# Side-chain changes in a minibinder against a type 4 pilus major pilin

The starting design was a 77-residue minibinder, modelled with its second helix lying across strands and loops of the type 4 pilus major pilin from Enterobacterales. Every statement about binding rests on a predicted interface, with structures and outcomes alike computed rather than measured.

Target sequence: MDKESRNITAIQAGVKSLYGGRAKISSLNTDSFIASKNAPDNMILDGKLVNEWKGNVSVEYSGNHGKYNIMYDAVPPDACAKLITAVSGNFVSITVYNDNGSTDVKNLEEGYGIDITKATAACASQESSTVMFTSII

Starting binder sequence: GLVEEALRLIEKIKNTYAKAELKILIKKSPELAEEIKKLVKIILEKGIKSMEDIDELFRKFIAKNGKKMKFKIKIPN

The two are predicted to dock like this:
Amino acid sequence: MDKESRNITAIQAGVKSLYGGRAKISSLNTDSFIASKNAPDNMILDGKLVNEWKGNVSVEYSGNHGKYNIMYDAVPPDACAKLITAVSGNFVSITVYNDNGSTDVKNLEEGYGIDITKATAACASQESSTVMFTSII
Amino acid sequence: GLVEEALRLIEKIKNTYAKAELKILIKKSPELAEEIKKLVKIILEKGIKSMEDIDELFRKFIAKNGKKMKFKIKIPN
Repeated sequence: MDKESRNITAIQAGVKSLYGGRAKISSLNTDSFIASKNAPDNMILDGKLVNEWKGNVSVEYSGNHGKYNIMYDAVPPDACAKLITAVSGNFVSITVYNDNGSTDVKNLEEGYGIDITKATAACASQESSTVMFTSII
Repeated sequence: GLVEEALRLIEKIKNTYAKAELKILIKKSPELAEEIKKLVKIILEKGIKSMEDIDELFRKFIAKNGKKMKFKIKIPN
């Protein structure tokens, strides 16, 4: 939990170092991020970013006006809401994907901040979740 | 069956968002399994990875199949 919130913050710092103040984030993907030596070393396994649950982690241009996504796979039900809550202030939107479907738990562009009750309900799945964290640089 | 085959192909998708959304879609709208499988094959055969390309494919899929879908894909834009 605490480890993964620090990992996410370190990813954000790495992206900011690589692309801060620049308009060309469209080249961002996980492979280029790792190759730039801005990715957290502790997350690198066989040329990929992995979290403590061995889930795939990706860092990529969102396809949308100066935004990028951090995707977290294999997030356990008991860690999901705590992780989201710990880092929610850093992101313009957060979406949870699992057997409950696709649930937006924060979306500043749609006019709502973090909804902790909604995040808790979305994360209460029989399976692990994929979480998409969307940031501006 | 078709659903199980589609799920197996979906697991090969490299774009994590597309994989996550298509897993949900096949489970919620199994009657669309053949159309979902066609979409997944395009993604895999063309090596599609970027969010821009995924969004375009999903918009086309929704335009074609949206009235039949029990679960709506949300394109993050």

Along binder helix 2, T16 and Y17 lay against target M71, while Y17, A20, E21 and I24 gathered around target Y97. Farther along, K27 and K28 reached the target loop carrying D99. Binder M51 and E52, in helix 4, met the target stretch from E60 to G63, and the binder's C-terminal loop touched target G101, D104 and M132.

Each variant was compared with the parent sequence, meaning the best design at that point. All mutations were in the binder.

## 1. E21H

Binder E21, in helix 2, rested against the ring of target Y97. With E21H, the predicted hold of the binder on the target loosened sharply. The variant could not be placed reliably on the pilin, so the histidine had no contacts to interpret. A ring may have fitted less easily beside the tyrosine than the flexible glutamate did.

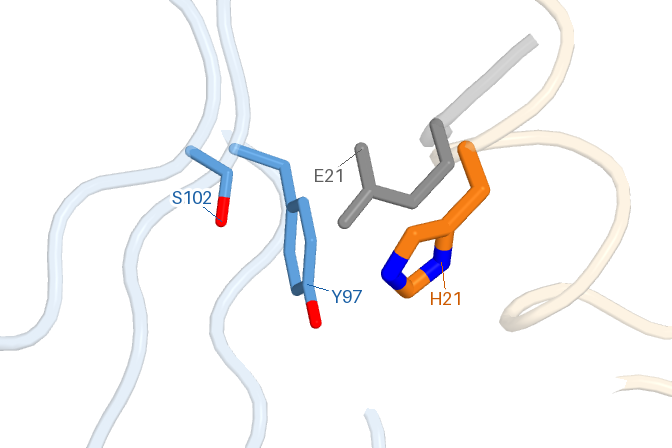
E21H, with the old side chain in gray, the new one in orange, and target Y97 and S102 in blue. Only one of the repeated predictions is pictured each time, with dashes for its possible hydrogen bonds; the text follows the consensus of the predictions, so the two can differ.

## 2. F71L

F71, in the binder's C-terminal loop, lay over target G101. Predicted engagement of the target by the F71L variant waned greatly, and no dependable docking geometry emerged. Glycine leaves backbone exposed for a flat ring to cover, and a smaller, branched leucine perhaps could not do the same job.

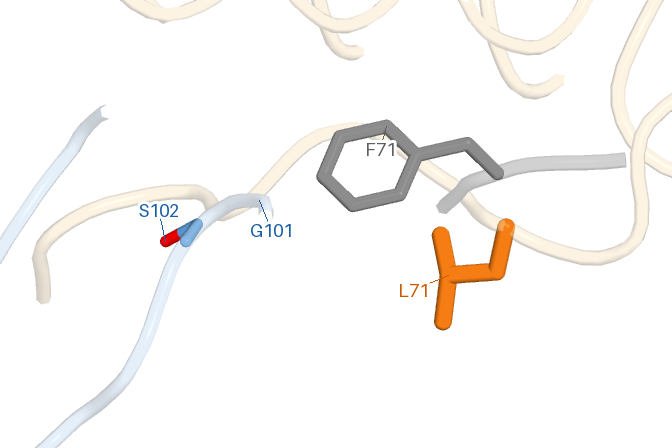
F71L near target G101 and S102, with the variant laid onto the earlier design's pose.

## 3. K27S

From helix 2, K27 formed salt bridges with target D99 and E127. K27S appeared to impair modelled binding severely. The binder's placement became uncertain, but serine has neither the charge nor the reach to link those acidic loops, which was the likely cause.

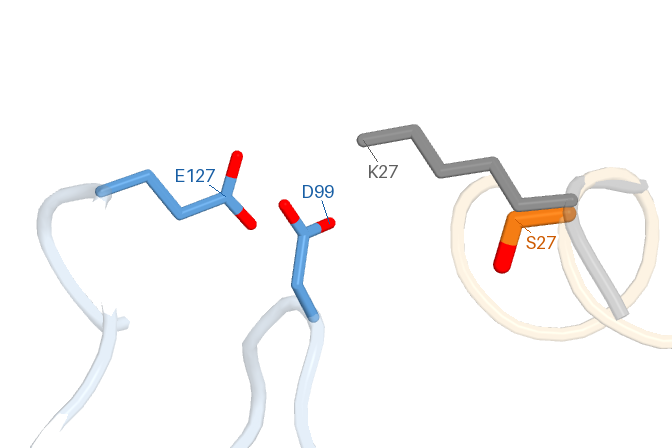
K27S near target D99 and E127, with the variant laid onto the earlier design's pose.

## 4. I24R

I24, also in helix 2, nestled against target Y97, G101 and S102. Predicted binding after I24R deteriorated markedly.

The arginine made a salt bridge with target D99, leaned on N98, and hydrogen-bonded to T130 and the Y97 backbone. Meanwhile, binder K28 lost its hydrogen bond to the target D99 backbone, and binder E52 left target Y61. The new polar contacts apparently could not make up for losing a compact hydrophobic side chain.

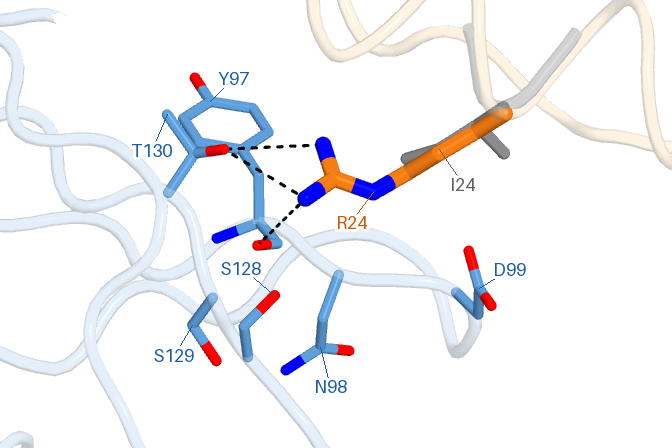
I24R among target Y97, N98, D99 and T130, with the old binder laid onto the new pose.

## 5. K23R

K23 sat in helix 2 without a persistent partner on the target. With K23R, the computed hold on the target tightened, and this variant became the parent sequence.

R23 formed a salt bridge with target D73 and a hydrogen bond with target T130. Elsewhere, binder T16 gained a hydrogen bond to target S58, binder K19 paired with target D73, and binder I24 reached target N98. The broad guanidinium group probably helped by serving a carboxylate and a neighbouring polar residue at once.

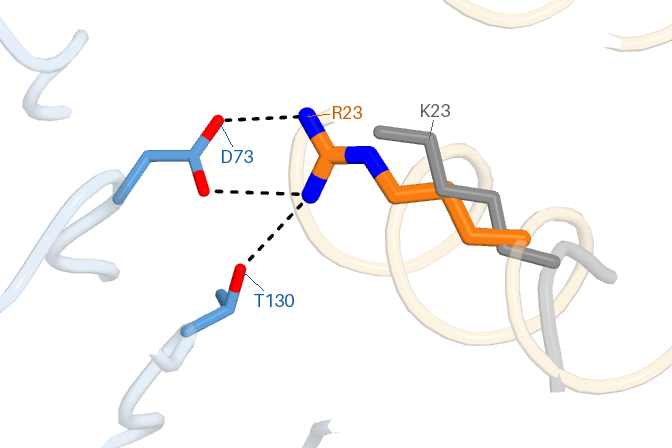
K23R beside target D73 and T130.

## 6. I24Y

In the new parent sequence, I24 touched target Y97, N98 and G101. Modelled engagement by the I24Y variant waned steeply.

The tyrosine kept target Y97 and N98 but not G101, and the binder shifted. Binder T16 exchanged target S58 for E60 and N69, and binder E21 gained a hydrogen bond to target Y97. Binder N15 and Y17 let go of target E60 and Y97, respectively. The ring was probably too bulky for the original seating.

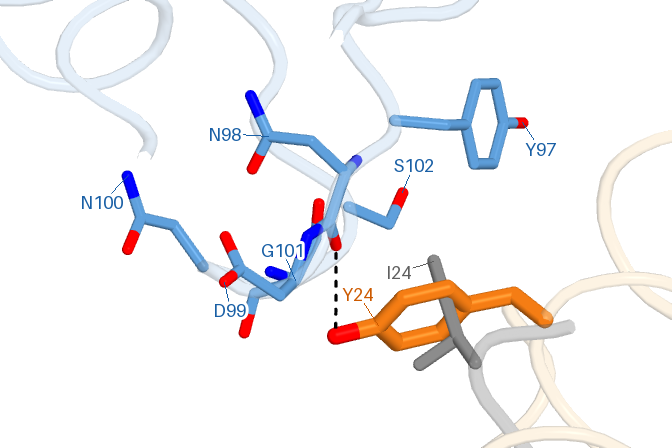
I24Y beside the target segment from Y97 to S102.

## 7. K14Q

K14, in the loop before helix 2, only grazed target N56. K14Q appeared to have essentially no effect on predicted binding and was not kept. The glutamine brushed target D31 and N56, and binder T16 lost its hydrogen bond to target S58. Neither the lysine's charge nor that bond seemed to contribute much.

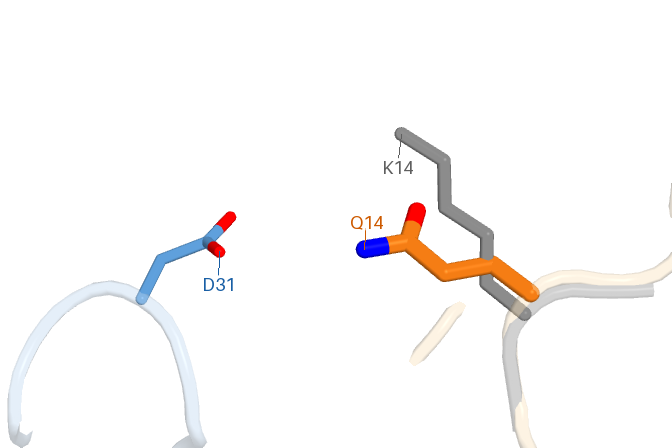
K14Q near target D31.

## 8. T16L

Early in helix 2, T16 hydrogen-bonded to target N56 and S58 and lay against M71 and D73. Computed binding after T16L improved, and the mutation joined K23R in the parent sequence.

The leucine settled onto target S58 and M71. The threonine's hydrogen bonds were gone, as was the salt bridge from binder K19 to target D73. Covering the methionine with a larger nonpolar group was plausibly worth more than polar bonds that had to compete with water.

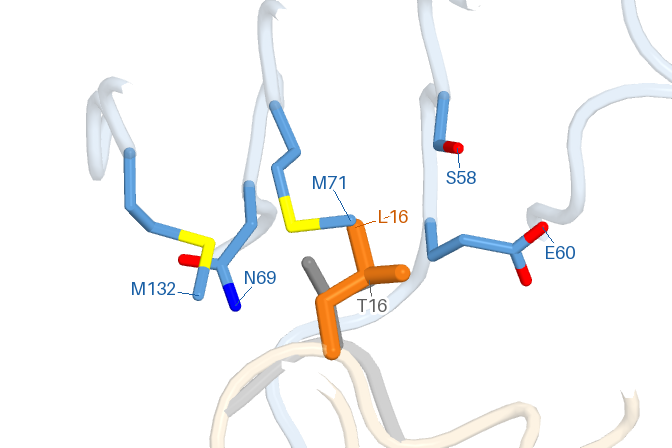
T16L near target S58, E60, N69, M71 and M132, with the old binder laid onto the new pose.

## 9. I24V

I24 still contacted target Y97, N98 and G101. With I24V, the predicted hold on the target was about the same, and isoleucine stayed.

Valine retained target Y97 and G101, while hydrogen bonds appeared from binder N15 to the target S62 backbone and from binder E21 to target Y97. Set beside arginine and tyrosine, this suggested a site suited to a compact aliphatic group, with one carbon fewer making little difference.

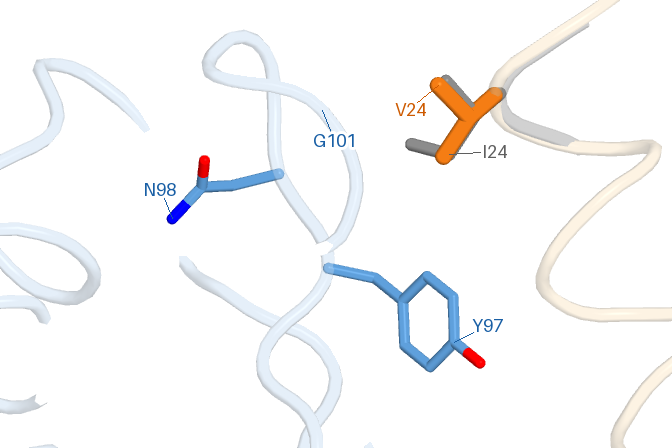
I24V beside target Y97, N98 and G101.

## 10. E21W

The parent sequence had E21 leaning on target Y97. Predicted engagement by the E21W variant waned. Despite its size, the tryptophan made only glancing contact with that tyrosine. Binder L16 and M51 picked up target D73 and M132, respectively, and binder I24 lost target N98. As with histidine, a rigid ring seemed a poor substitute for glutamate.

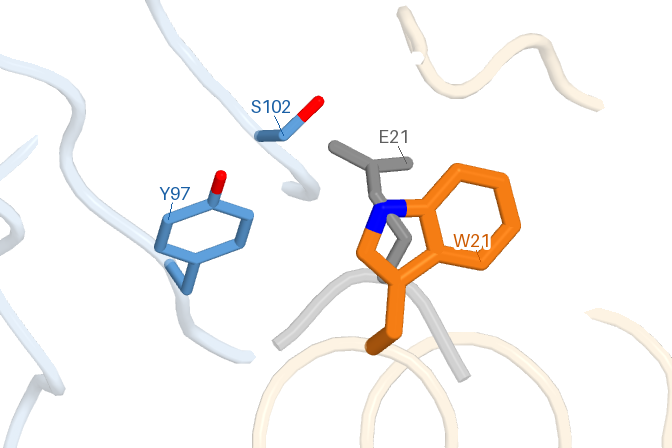
E21W beside target Y97 and S102.

## 11. K74S

K74, in the binder's C-terminal loop, formed a salt bridge with target D104. K74S appeared to leave modelled binding much as it was and was not carried forward. The serine merely skimmed target S102. The lost ion pair was presumably worth little, as is common for salt bridges exposed to solvent.

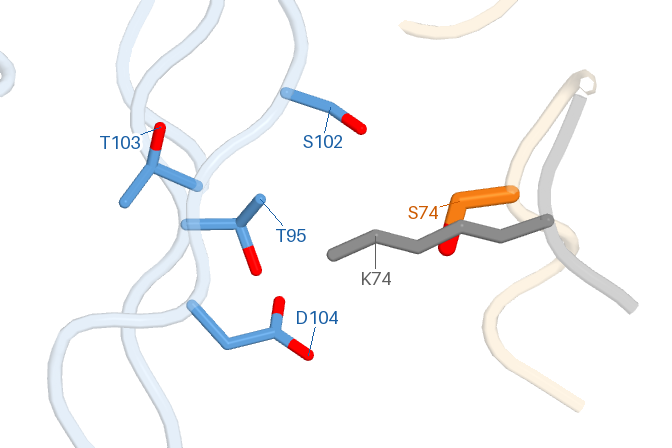
K74S near target T95, S102, T103 and D104.

## 12. M51E

M51, in helix 4, rested on target loop residue S62. Predicted binding after M51E deteriorated.

The glutamate touched target S62 and N64 and hydrogen-bonded to N64 and N69, with its backbone also bonding to N64. Binder N15 and E21 gained hydrogen bonds, and binder L16 reached target N69. The cost of stripping water from a carboxylate may have outweighed these additions.

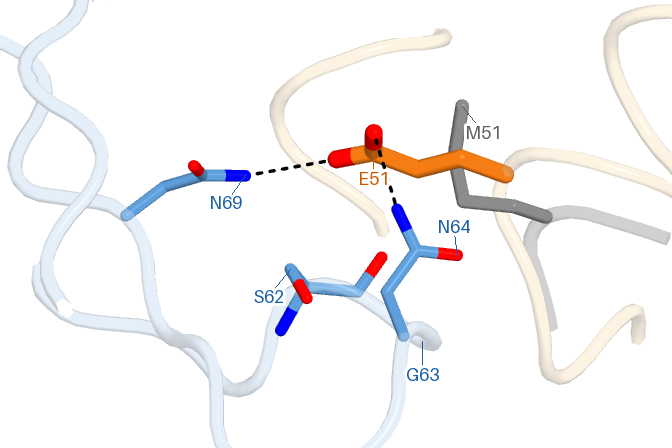
M51E among target S62, G63, N64 and N69.

## 13. M51T

The same methionine, lying against target S62, was next changed to threonine. With M51T, the computed hold on the target loosened. T51 hydrogen-bonded to the target S62 backbone and made a main-chain bond with target G63, and binder N15 also bonded to the target S62 backbone. Again, polar bonds did not seem to replace what a long nonpolar side chain had supplied.

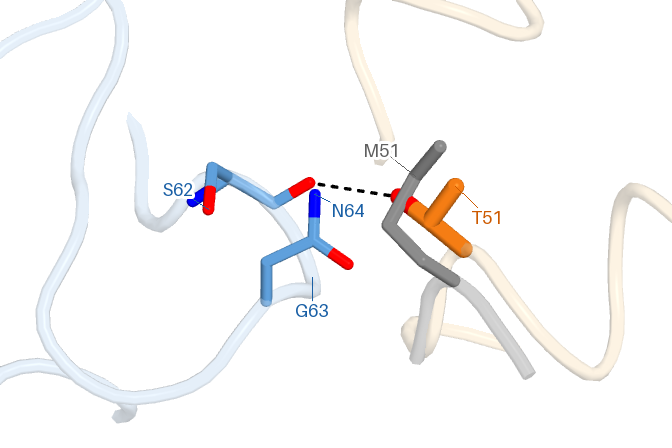
M51T beside target S62, G63 and N64.

## 14. K19F

K19, in helix 2, had no lasting target contact in this parent sequence. Modelled engagement by the K19F variant waned dramatically. The phenylalanine only brushed target D73 and T130, and binder E21 gained a hydrogen bond to target Y97. These contacts did not explain so large a loss, although removing a positive charge near target D73 may have contributed.

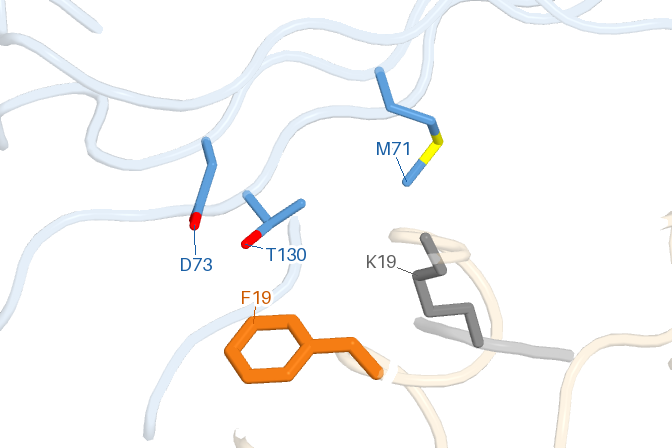
K19F near target M71, D73 and T130.

## 15. D55K

D55, in helix 4, made no sustained contact with the target. D55K appeared to improve predicted binding and was added to the parent sequence alongside K23R and T16L.

The lysine found no regular partner either, so direct contacts offered no explanation. The charge reversal might have eased longer-range repulsion from the acidic target face, or altered interactions within the binder.

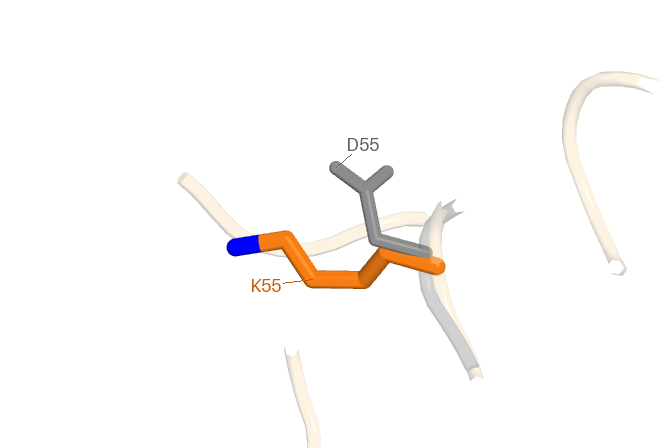
D55K, with no target residue close enough to be drawn.

## 16. M51L

M51 remained against target S62 in the updated parent sequence. Computed binding after M51L deteriorated. The leucine contacted target E60 and S62 and hydrogen-bonded to E60 through its backbone, while the backbone of binder N77 bonded to target N64. Since glutamate, threonine and leucine all fell short, methionine's unbranched, flexible shape probably mattered as well as its hydrophobicity.

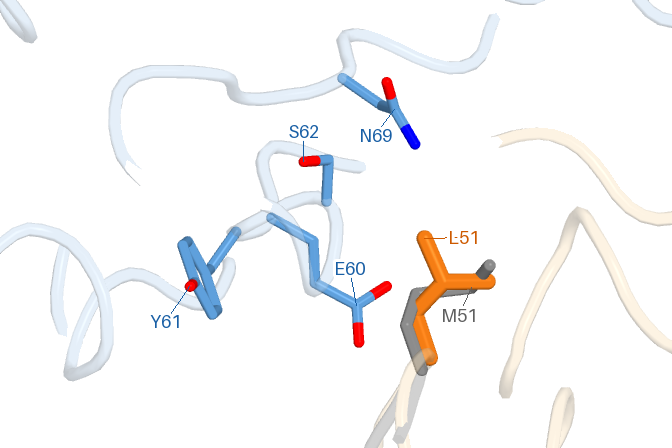
M51L near target E60, Y61, S62 and N69, with the old binder laid onto the new pose.

## 17. N15Y

N15, just before helix 2, by now had no consistent target partner. With N15Y, the predicted hold on the target loosened greatly.

The tyrosine lay against target E60, and binder L16, Y17 and N77 gained contacts with target D73, M71 and N64, respectively. Those gains did not account for the result. Asparagine often supports turns and the starts of helices, so the cost may have been in the binder's local conformation.

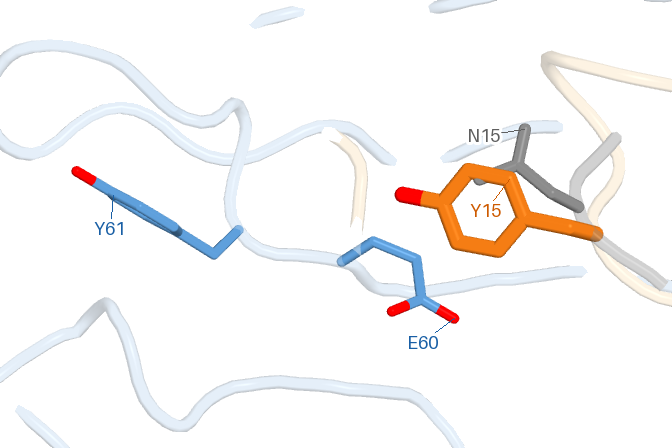
N15Y near target E60 and Y61, with the old binder laid onto the new pose.

## 18. K28E

K28, in helix 2, donated a hydrogen bond to the backbone of target D99. Modelled engagement by the K28E variant persisted largely unchanged, and lysine was retained. The glutamate scarcely reached target D99, while binder F71 gained contact with target S102. Tolerance of a reversed charge suggested that this position mattered much less than neighbouring K27.

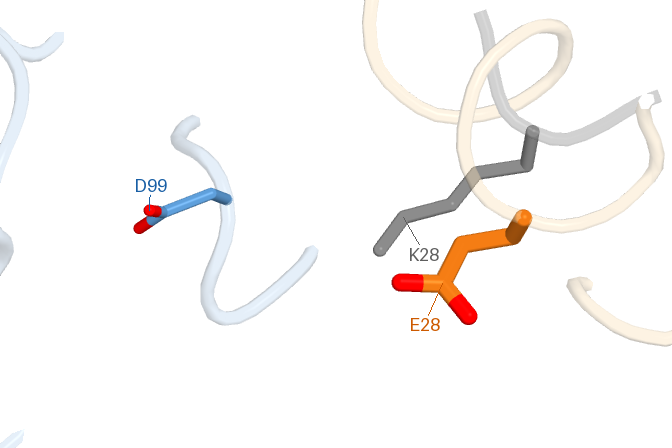
K28E beside target D99.

## 19. L16R

L16 covered target S58 and M71. L16R appeared to impair predicted binding severely.

The arginine lay along target N56 and M71 and formed a salt bridge with D73, while binder R23 lost its links to target D73 and T130. The likeliest reading was that the new arginine took over an existing partner, and gave up leucine's nonpolar fit in doing so.

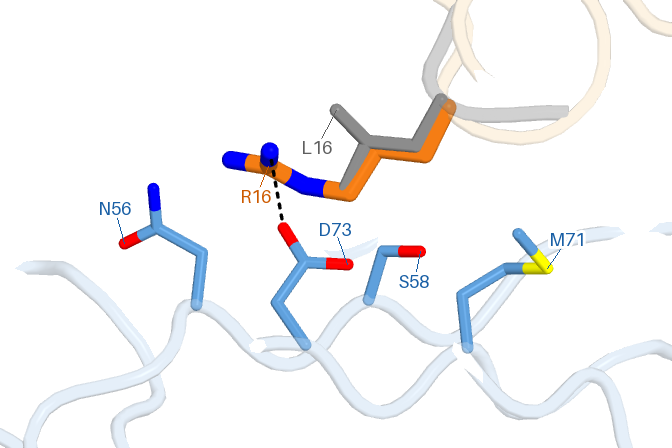
L16R among target N56, S58, M71 and D73, with the old binder laid onto the new pose.

## The best design and what this target wants

The best design carried T16L, K23R and D55K. Its predicted binding ranked far above that of the start, and its interface was modelled with confidence.

Final binder sequence: GLVEEALRLIEKIKNLYAKAELRILIKKSPELAEEIKKLVKIILEKGIKSMEDIKELFRKFIAKNGKKMKFKIKIPN

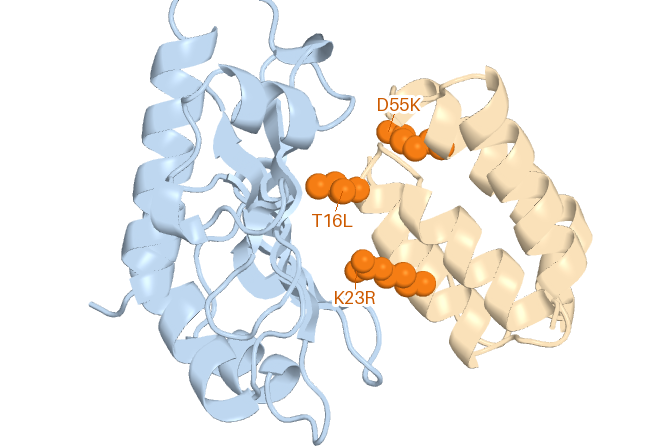
The whole final complex, with the target in pale blue, the binder in pale orange, and side chains that differ from the start as orange spheres.

The predictions favored an interface carried by binder helix 2, combining nonpolar packing with well-placed positive charges. Leucine at position 16 covered target S58 and M71. Binder A20, E21 and a compact isoleucine or valine at 24 surrounded target Y97. Arginine at 23 engaged target D73 and T130, and lysine at 27 bridged target D99 and E127.

Outside that helix, they favored methionine at binder position 51, against target S62, and phenylalanine over leucine at 71. Binder N15, K19 and K55 were also preferred to the alternatives tried, although contacts did not show why. Positions 14, 28 and 74 each tolerated the one substitution tested.

The changes to avoid, by these predictions, were aromatic rings at binder positions 15, 19, 21 and 24, arginine at 16 or 24, loss of the long cationic side chain at 27, and glutamate, threonine or leucine at 51. Extra hydrogen bonds and salt bridges were a poor guide to predicted binding when they displaced good packing or took a partner from another residue.